Biochemist: The target is an HTH crp-type domain-containing protein from a mine drainage metagenome.

Its sequence is: METFRAGAPILIQPSHLYAVRSGAVKSVWNDAVHQSSIIDLCFPGQLFALESLIEFEPSHREFKASMSMTSVCSVACNIKGKSRASKELCGRVSAALATRLLPTYQLTHVIQSGSQVRVAYYMMKVMHADATCNSPGHRILPNIPRADIADYLRLRVETVSRVFSTFRKQGWIRGQVHRIDVVDPEAIKAVAGQLGEAGP

The starting minibinder is: QRPPTEFERLVSILREFGLEDLVFESDNEQLTDEGTERELRRLEAAAEAEPDPDRRAFRREHAETPRAWFSSPEYRAKRDRVRRERAR

Computed backbone of the complex, before any changes:
Amino acid sequence: METFRAGAPILIQPSHLYAVRSGAVKSVWNDAVHQSSIIDLCFPGQLFALESLIEFEPSHREFKASMSMTSVCSVACNIKGKSRASKELCGRVSAALATRLLPTYQLTHVIQSGSQVRVAYYMMKVMHADATCNSPGHRILPNIPRADIADYLRLRVETVSRVFSTFRKQGWIRGQVHRIDVVDPEAIKAVAGQLGEAGP
Amino acid sequence: QRPPTEFERLVSILREFGLEDLVFESDNEQLTDEGTERELRRLEAAAEAEPDPDRRAFRREHAETPRAWFSSPEYRAKRDRVRRERAR
Repeated sequence: METFRAGAPILIQPSHLYAVRSGAVKSVWNDAVHQSSIIDLCFPGQLFALESLIEFEPSHREFKASMSMTSVCSVACNIKGKSRASKELCGRVSAALATRLLPTYQLTHVIQSGSQVRVAYYMMKVMHADATCNSPGHRILPNIPRADIADYLRLRVETVSRVFSTFRKQGWIRGQVHRIDVVDPEAIKAVAGQLGEAGP
Repeated sequence: QRPPTEFERLVSILREFGLEDLVFESDNEQLTDEGTERELRRLEAAAEAEPDPDRRAFRREHAETPRAWFSSPEYRAKRDRVRRERAR
């Protein structure tokens, strides 16, 4: 199995679906005028590059490995064919794809919140993805570069580091640098819930 | 016991349509002419092996987009850019 180094670009083809097998993939928004930015982080079992099913060539996003030892898989999936079976496939795939809208909406809301809520949201996102993989109960955060976490959350890198330090002092996480263990996921969930679950 | 991942749910759908055998573990093959030809052969072989005419037409549709794309200058430009970035 071939793996990607951190920052390596992933070639995206039209009418192919992509999933993360290991590591993490970042979705990078690029245009000619604005700074690039990370608009999504995808973890094992999650789909990415879904626009490739509709557009012959995706125009806005690049996909790159966020961490080393990242691997992906793909499958040809043509939902634009004229056959009856292709139309049925399109209906089934479209229903599955609709669930990918929620993370996008969540992020736009999250970046309105304070830095601790944003970082807690990121930790919950990672732990939720991990709980749906082949490693149930895994609480060690993946080794995502802090610059990528900061970019995704629209924070400065030092702000992310300070929040990690605060959470560590509270006893909610343990470890340093490239190995962070979430000791008290309920406390992290409570902080993240101040965003979405506490609303009106 | 645990809920299926997004990918596992998708593979289940693809299985209903006989497409699960086309899943690839890496896209590095698409960085070479040999790899793209191999992908096209897999797609076309699956279509030719399908005994039902309606299902065979469906499988041929799956080969149409990759065939057009792999012969395009857009693909070559994108492939060359990705190869340069990975080589750094």

Where does it sit?

Structural biologist: Across the target's strands, the neighboring loops and a helical stretch carrying L89 and R92. The structures are computed, so every effect on binding is a prediction, not a measurement.

Biochemist: The first trial changes the binder's F to K at position 17 and V to W at position 82. What happens?

Structural biologist: F17 rests on target A85, E88 and L89, and V82 on P9 and L11. The pair is predicted to diminish binding. K17 forms a salt bridge with E88 but leaves L89, while W82 keeps both partners. Lost hydrophobic packing may contribute.

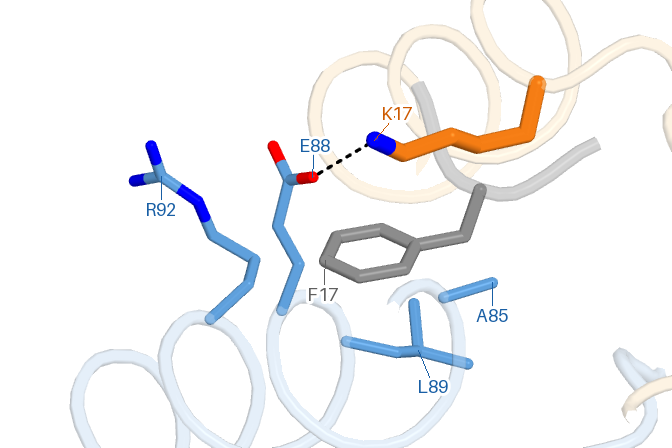
F to K at position 17, old side chain gray and new orange, with target A85, E88, L89 and R92 in blue. The close-ups each come from a single predicted structure, whose polar contacts are dashed; the description keeps to bonds found in a majority of the models.

Biochemist: What about N to V at position 28 and Q to E at position 30?

Structural biologist: N28 hydrogen-bonds to target E2; Q30 grazes L11 and Q13. The predicted effect is negative. V28 lies against E2 and F4, perhaps a poor exchange for that bond, and E30 has no stable partner.

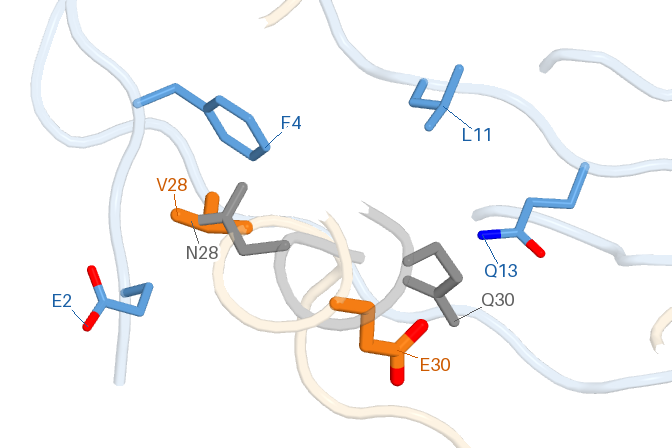
N to V at position 28 and Q to E at position 30, near target E2, F4, L11 and Q13.

Biochemist: E to L at position 39, with E to H at position 61?

Structural biologist: E39 hydrogen-bonds to target H16, and E61 to N78, K82 and S83. This is predicted to impair binding. L39 loses contact and H61 holds only N78, suggesting those polar links matter.

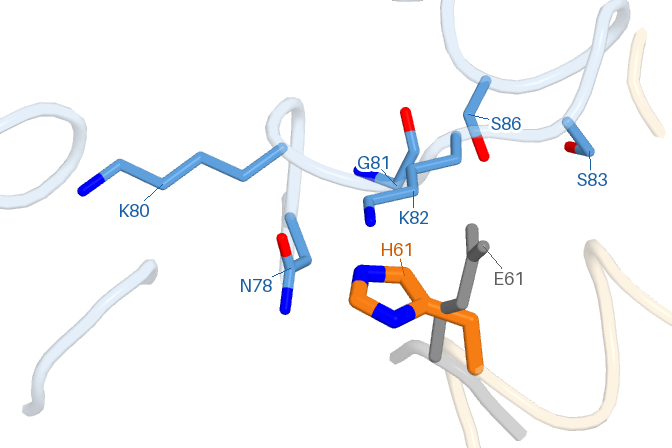
E to H at position 61, beside target N78, K82 and S83.

Biochemist: F to H at position 24, and E to R at position 74?

Structural biologist: F24 pairs backbones with target S74; binder E74 has no lasting contact. The substitutions are predicted to improve binding, and both enter the current lead. H24 adds hydrogen bonds to S74, a plausible reason, though binder R74, which skims target E57, may contribute.

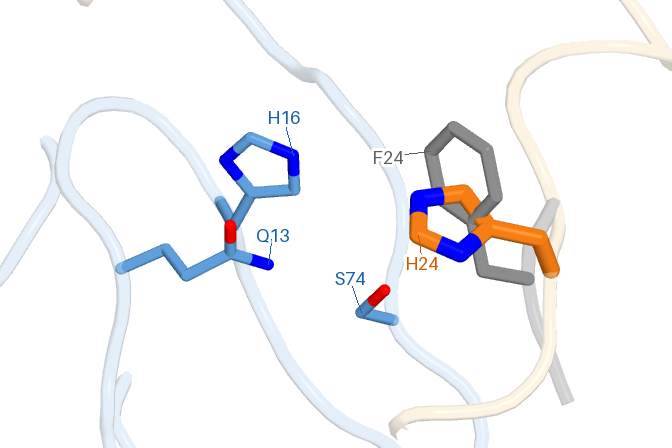
F to H at position 24, with target Q13, H16 and S74.

Biochemist: E to K at position 61, plus R to V at position 86?

Structural biologist: E61 bonds to target N78, K82 and S86; R86 touches F4 and P9. This is predicted to bind worse than the current lead. K61 keeps only its backbone bond to N78, and V86 only P9 packing. Lysine probably cannot replace glutamate as a hydrogen-bond acceptor.

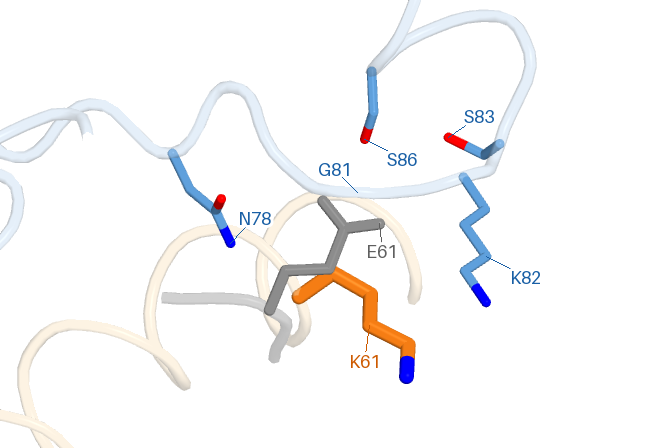
E to K at position 61, near target N78, K82 and S86.

Biochemist: How about F to E at position 17 and H to L at position 62?

Structural biologist: Here F17 touches target R84, A85 and E88, and H62 touches A76. The pair is predicted to be neutral and is not kept. E17 forms a salt bridge with R92, and L62 covers A76, C77 and N78. Gains and losses may cancel.

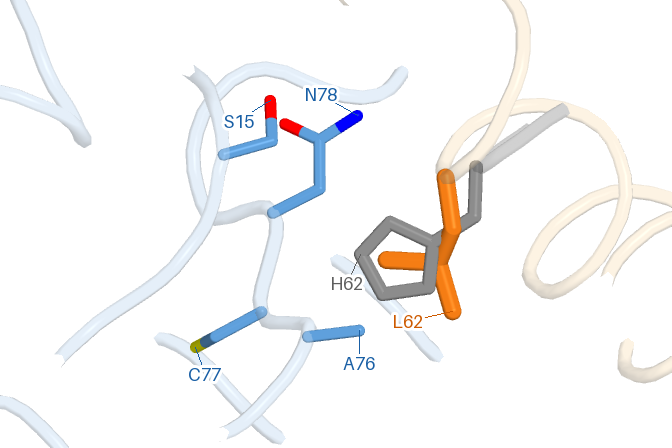
H to L at position 62, against target A76, C77 and N78.

Biochemist: R to N at position 2, with L to P at position 31?

Structural biologist: R2 brushes target A131, and L31 rests on L11. The predicted effect is strongly negative. N2 remains peripheral, while P31 loses L11. So small a contact change hardly explains it; proline may distort the binder's loop.

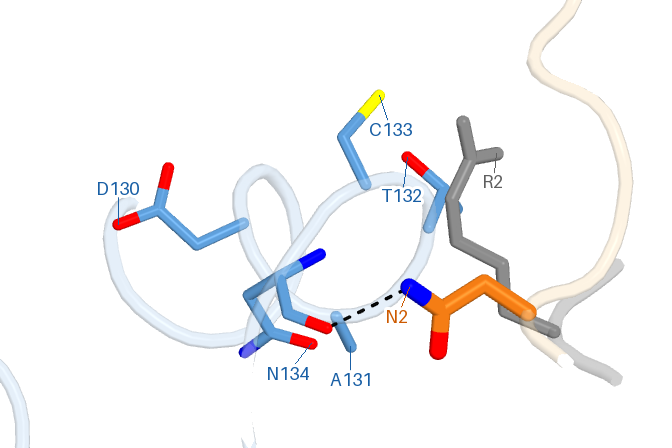
R to N at position 2, near target A131, T132 and N134.

Biochemist: K to Y at position 78, and R to A at position 86?

Structural biologist: K78 only grazes target P58 and R61; R86 contacts F4 and P9. This is predicted to boost binding, and both substitutions join the current lead. Y78 nestles among L11, I12, F56 and P58 and hydrogen-bonds to the I12 backbone, while A86 retains P9. Filling that hydrophobic patch probably helps, though neither substitution is tested alone.

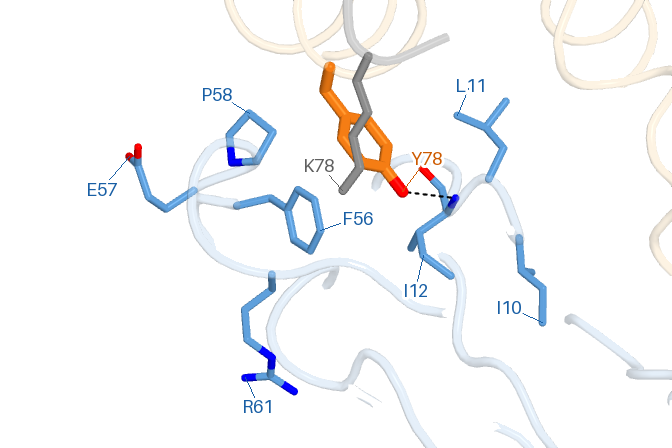
K to Y at position 78, among target L11, I12, F56 and P58.

Biochemist: S to V at position 26, with Q to L at position 30?

Structural biologist: S26 hydrogen-bonds to target S74 and the V72 backbone; Q30 skims L11, Q13 and Y18. The pair is predicted to be deleterious. L30 stays marginal, and V26 gains packing around Y18 but lacks the hydroxyl for S74, a possible cause.

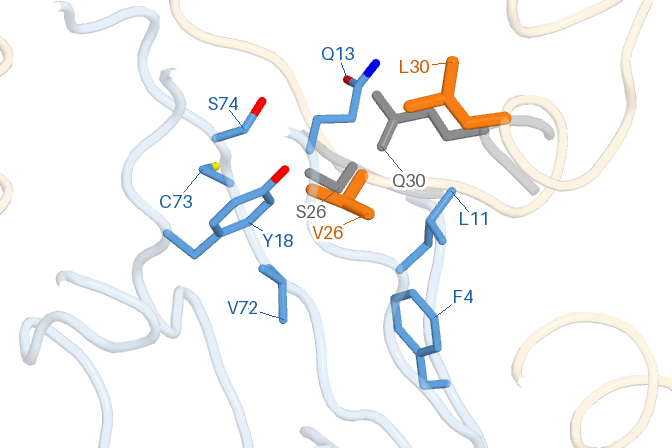
S to V at position 26 and Q to L at position 30, near target Q13, Y18, V72 and S74.

Biochemist: And S to V at position 26 with E to P at position 20?

Structural biologist: S26 has those same bonds, and E20 no regular partner. Again the predicted effect is negative. P20 brushes target V75, and V26 again trades the S74 bond for packing, strengthening the case for serine.

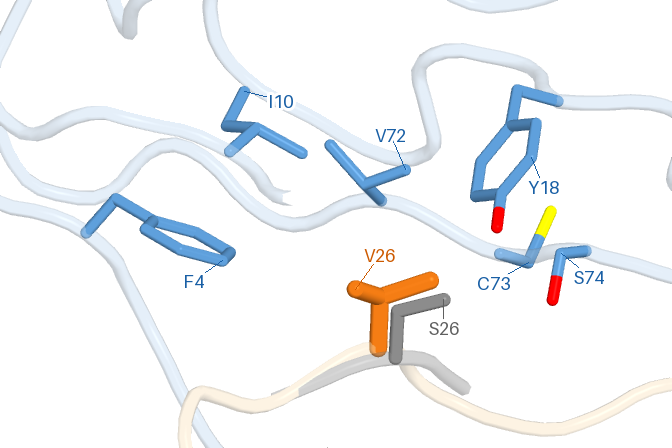
S to V at position 26, beside target Y18, V72 and S74.

Biochemist: T to S at position 5, and P to Q at position 66?

Structural biologist: T5 touches target G45, and P66 touches S15. The variant is predicted to bind worse. S5 keeps G45, while Q66 reaches H16 and bonds to the P14 backbone. These contacts offer no clear explanation.

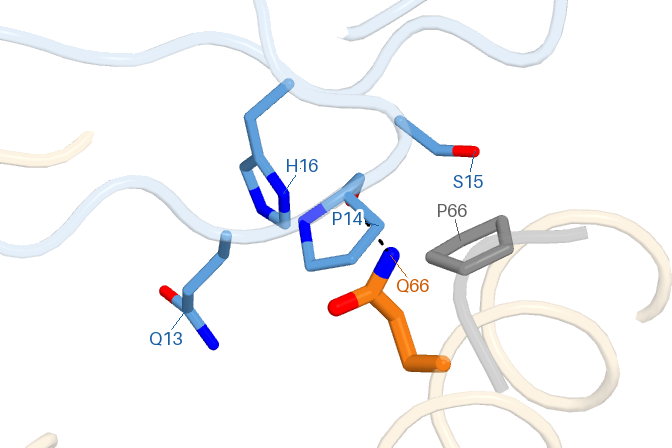
P to Q at position 66, with target P14, S15 and H16.

Biochemist: L to M at position 14, plus F to Q at position 17?

Structural biologist: L14 meets target V75; F17 now lies across E88, L89 and R92. This is predicted to diminish binding. M14 adds L89, and Q17 touches A85 and bonds to E88. Binder E6 also loses its G45 bond, so the first helix may sit less well.

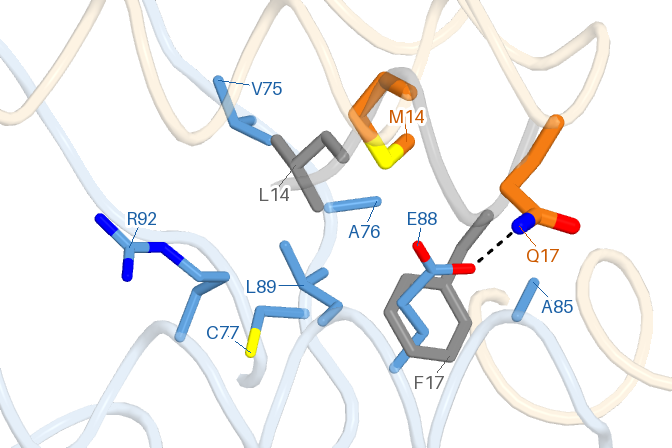
L to M at position 14 and F to Q at position 17, near target V75, E88 and L89.

Biochemist: What of F to L at position 17 and E to D at position 25?

Structural biologist: F17 has those three partners, and E25 lies against target R21 in a salt bridge. The pair is predicted to impair binding. L17 loses R92, and D25 keeps the bridge without the packing. Both may be too short.

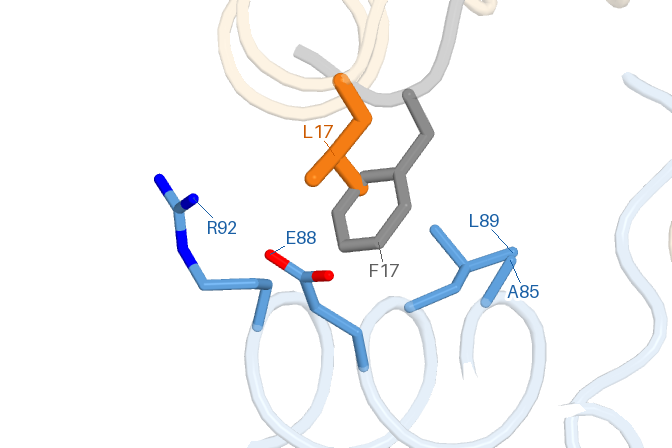
F to L at position 17, beside target E88, L89 and R92.

Biochemist: E to A at position 6, and E to V at position 16?

Structural biologist: E6 bonds to the target's G45 and L47 backbones and pairs with R100; E16 pairs with R92. This is predicted to be strongly deleterious. A6 merely touches L47, and V16 has no steady partner. Removing two salt bridges along with those hydrogen bonds is the likely cause.

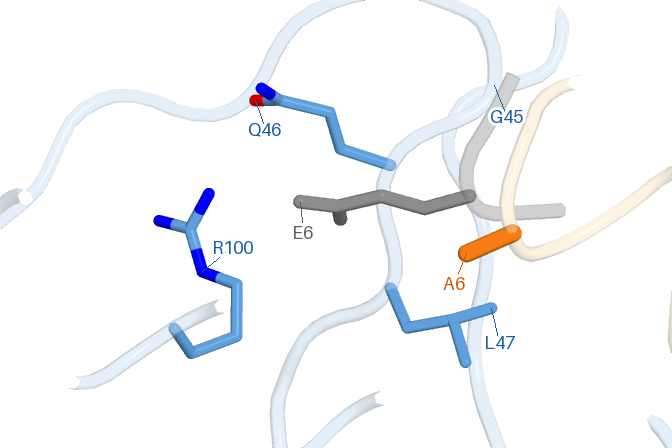
E to A at position 6, with target G45, Q46, L47 and R100.

Biochemist: F to L at position 58, with R to E at position 79?

Structural biologist: F58 covers target A85 and S86; R79 touches L11. The design is predicted to bind far worse. L58 keeps only A85, while E79 still meets L11. Binder E61 and H62 also lose contacts, so the third helix may loosen, though the charge reversal could matter too.

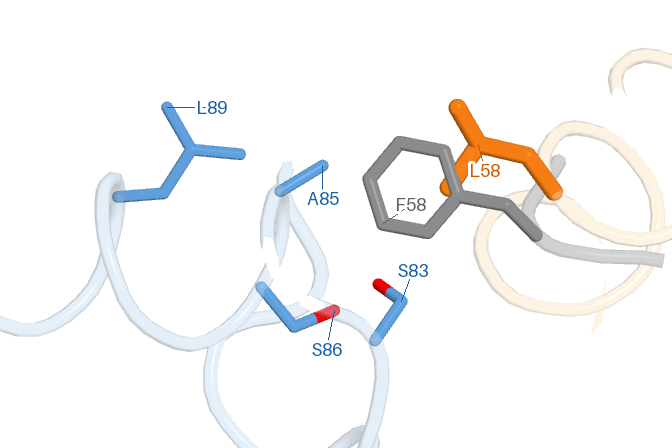
F to L at position 58, near target A85, S86 and L89.

Biochemist: L to I at position 10, and H to L at position 62?

Structural biologist: L10 touches target L17; H62 now spans A76 to N78 and hydrogen-bonds to the A76 backbone. The predicted effect is negative. Both replacements keep the packing, but L62 lacks that bond. H62 has no such bond to lose in the earlier neutral trial, which may explain the difference, as may the accompanying substitutions.

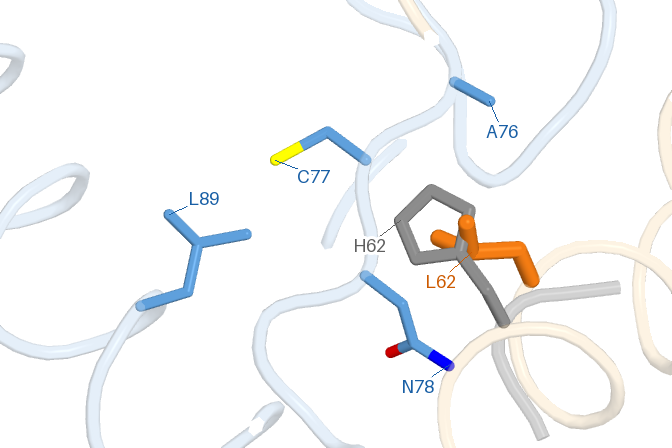
H to L at position 62, beside target A76, C77 and N78.

Biochemist: L to W at position 19, plus W to N at position 69?

Structural biologist: L19 grazes target V75 and L89; W69 spreads over P14, I54, E55 and F56. This is predicted to impair binding severely. W19 finds A85, but N69 retains only P14, probably leaving a largely hydrophobic patch uncovered.

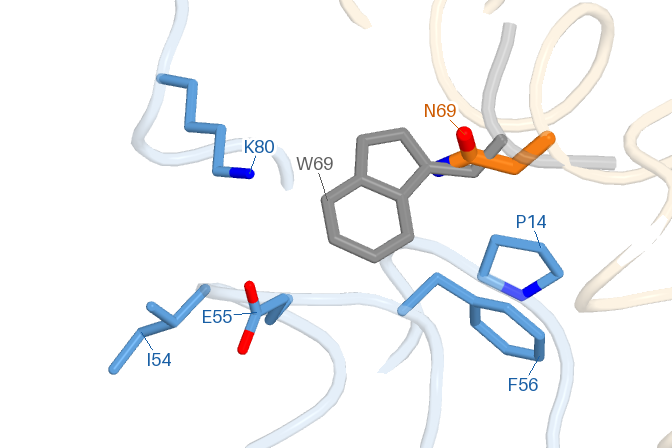
W to N at position 69, among target P14, I54, E55 and F56.

Biochemist: Y to A at position 78, with A to R at position 86?

Structural biologist: Y78 sits among target L11, I12, F56 and P58, and A86 on P9. This is predicted to diminish binding. A78 scarcely reaches L11, while R86 regains F4 and backbone hydrogen bonds. That these fail to compensate suggests the tyrosine matters.

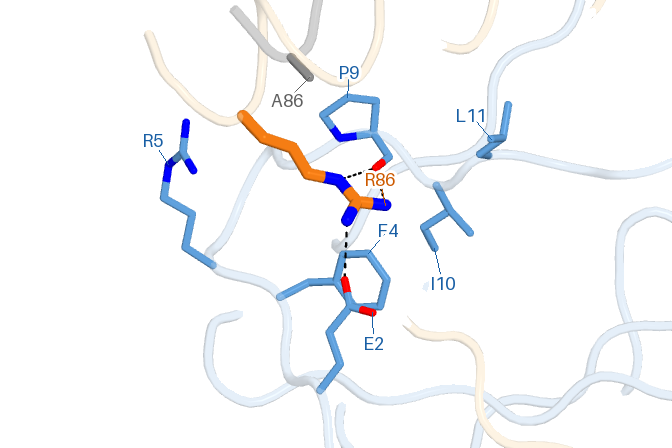
A to R at position 86, near target F4, R5 and P9.

Biochemist: Which design comes out best?

Structural biologist: The one with F to H at position 24, E to R at position 74, K to Y at position 78 and R to A at position 86. It is predicted to bind far better than the start, with a confidently modeled interface.

Its sequence is: QRPPTEFERLVSILREFGLEDLVHESDNEQLTDEGTERELRRLEAAAEAEPDPDRRAFRREHAETPRAWFSSPRYRAYRDRVRREAAR

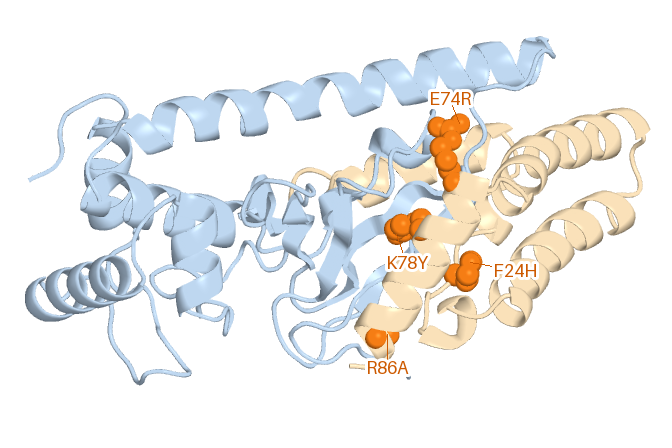
The final complex, target pale blue and binder pale orange, with side chains that differ from the start as orange spheres.

Biochemist: What does this target want from a binder?

Structural biologist: Substitutions come in pairs, so individual roles are inferred. The predictions favor large aromatics: binder Y78 and W69 around target F56, and F58 against A85 and S86. They favor glutamates at binder positions 6 and 16, facing target R100 and R92, and at 61, accepting hydrogen bonds around K82 and S83. Beside the target's S74 strand, they favor the hydrogen-bonding H24 and S26. Phenylalanine suits binder position 17, though glutamate is tolerated in one pairing. They disfavor shrinking those three large aromatics, removing those acids, trading hydrogen bonds for nonpolar packing and, possibly, putting proline at position 31.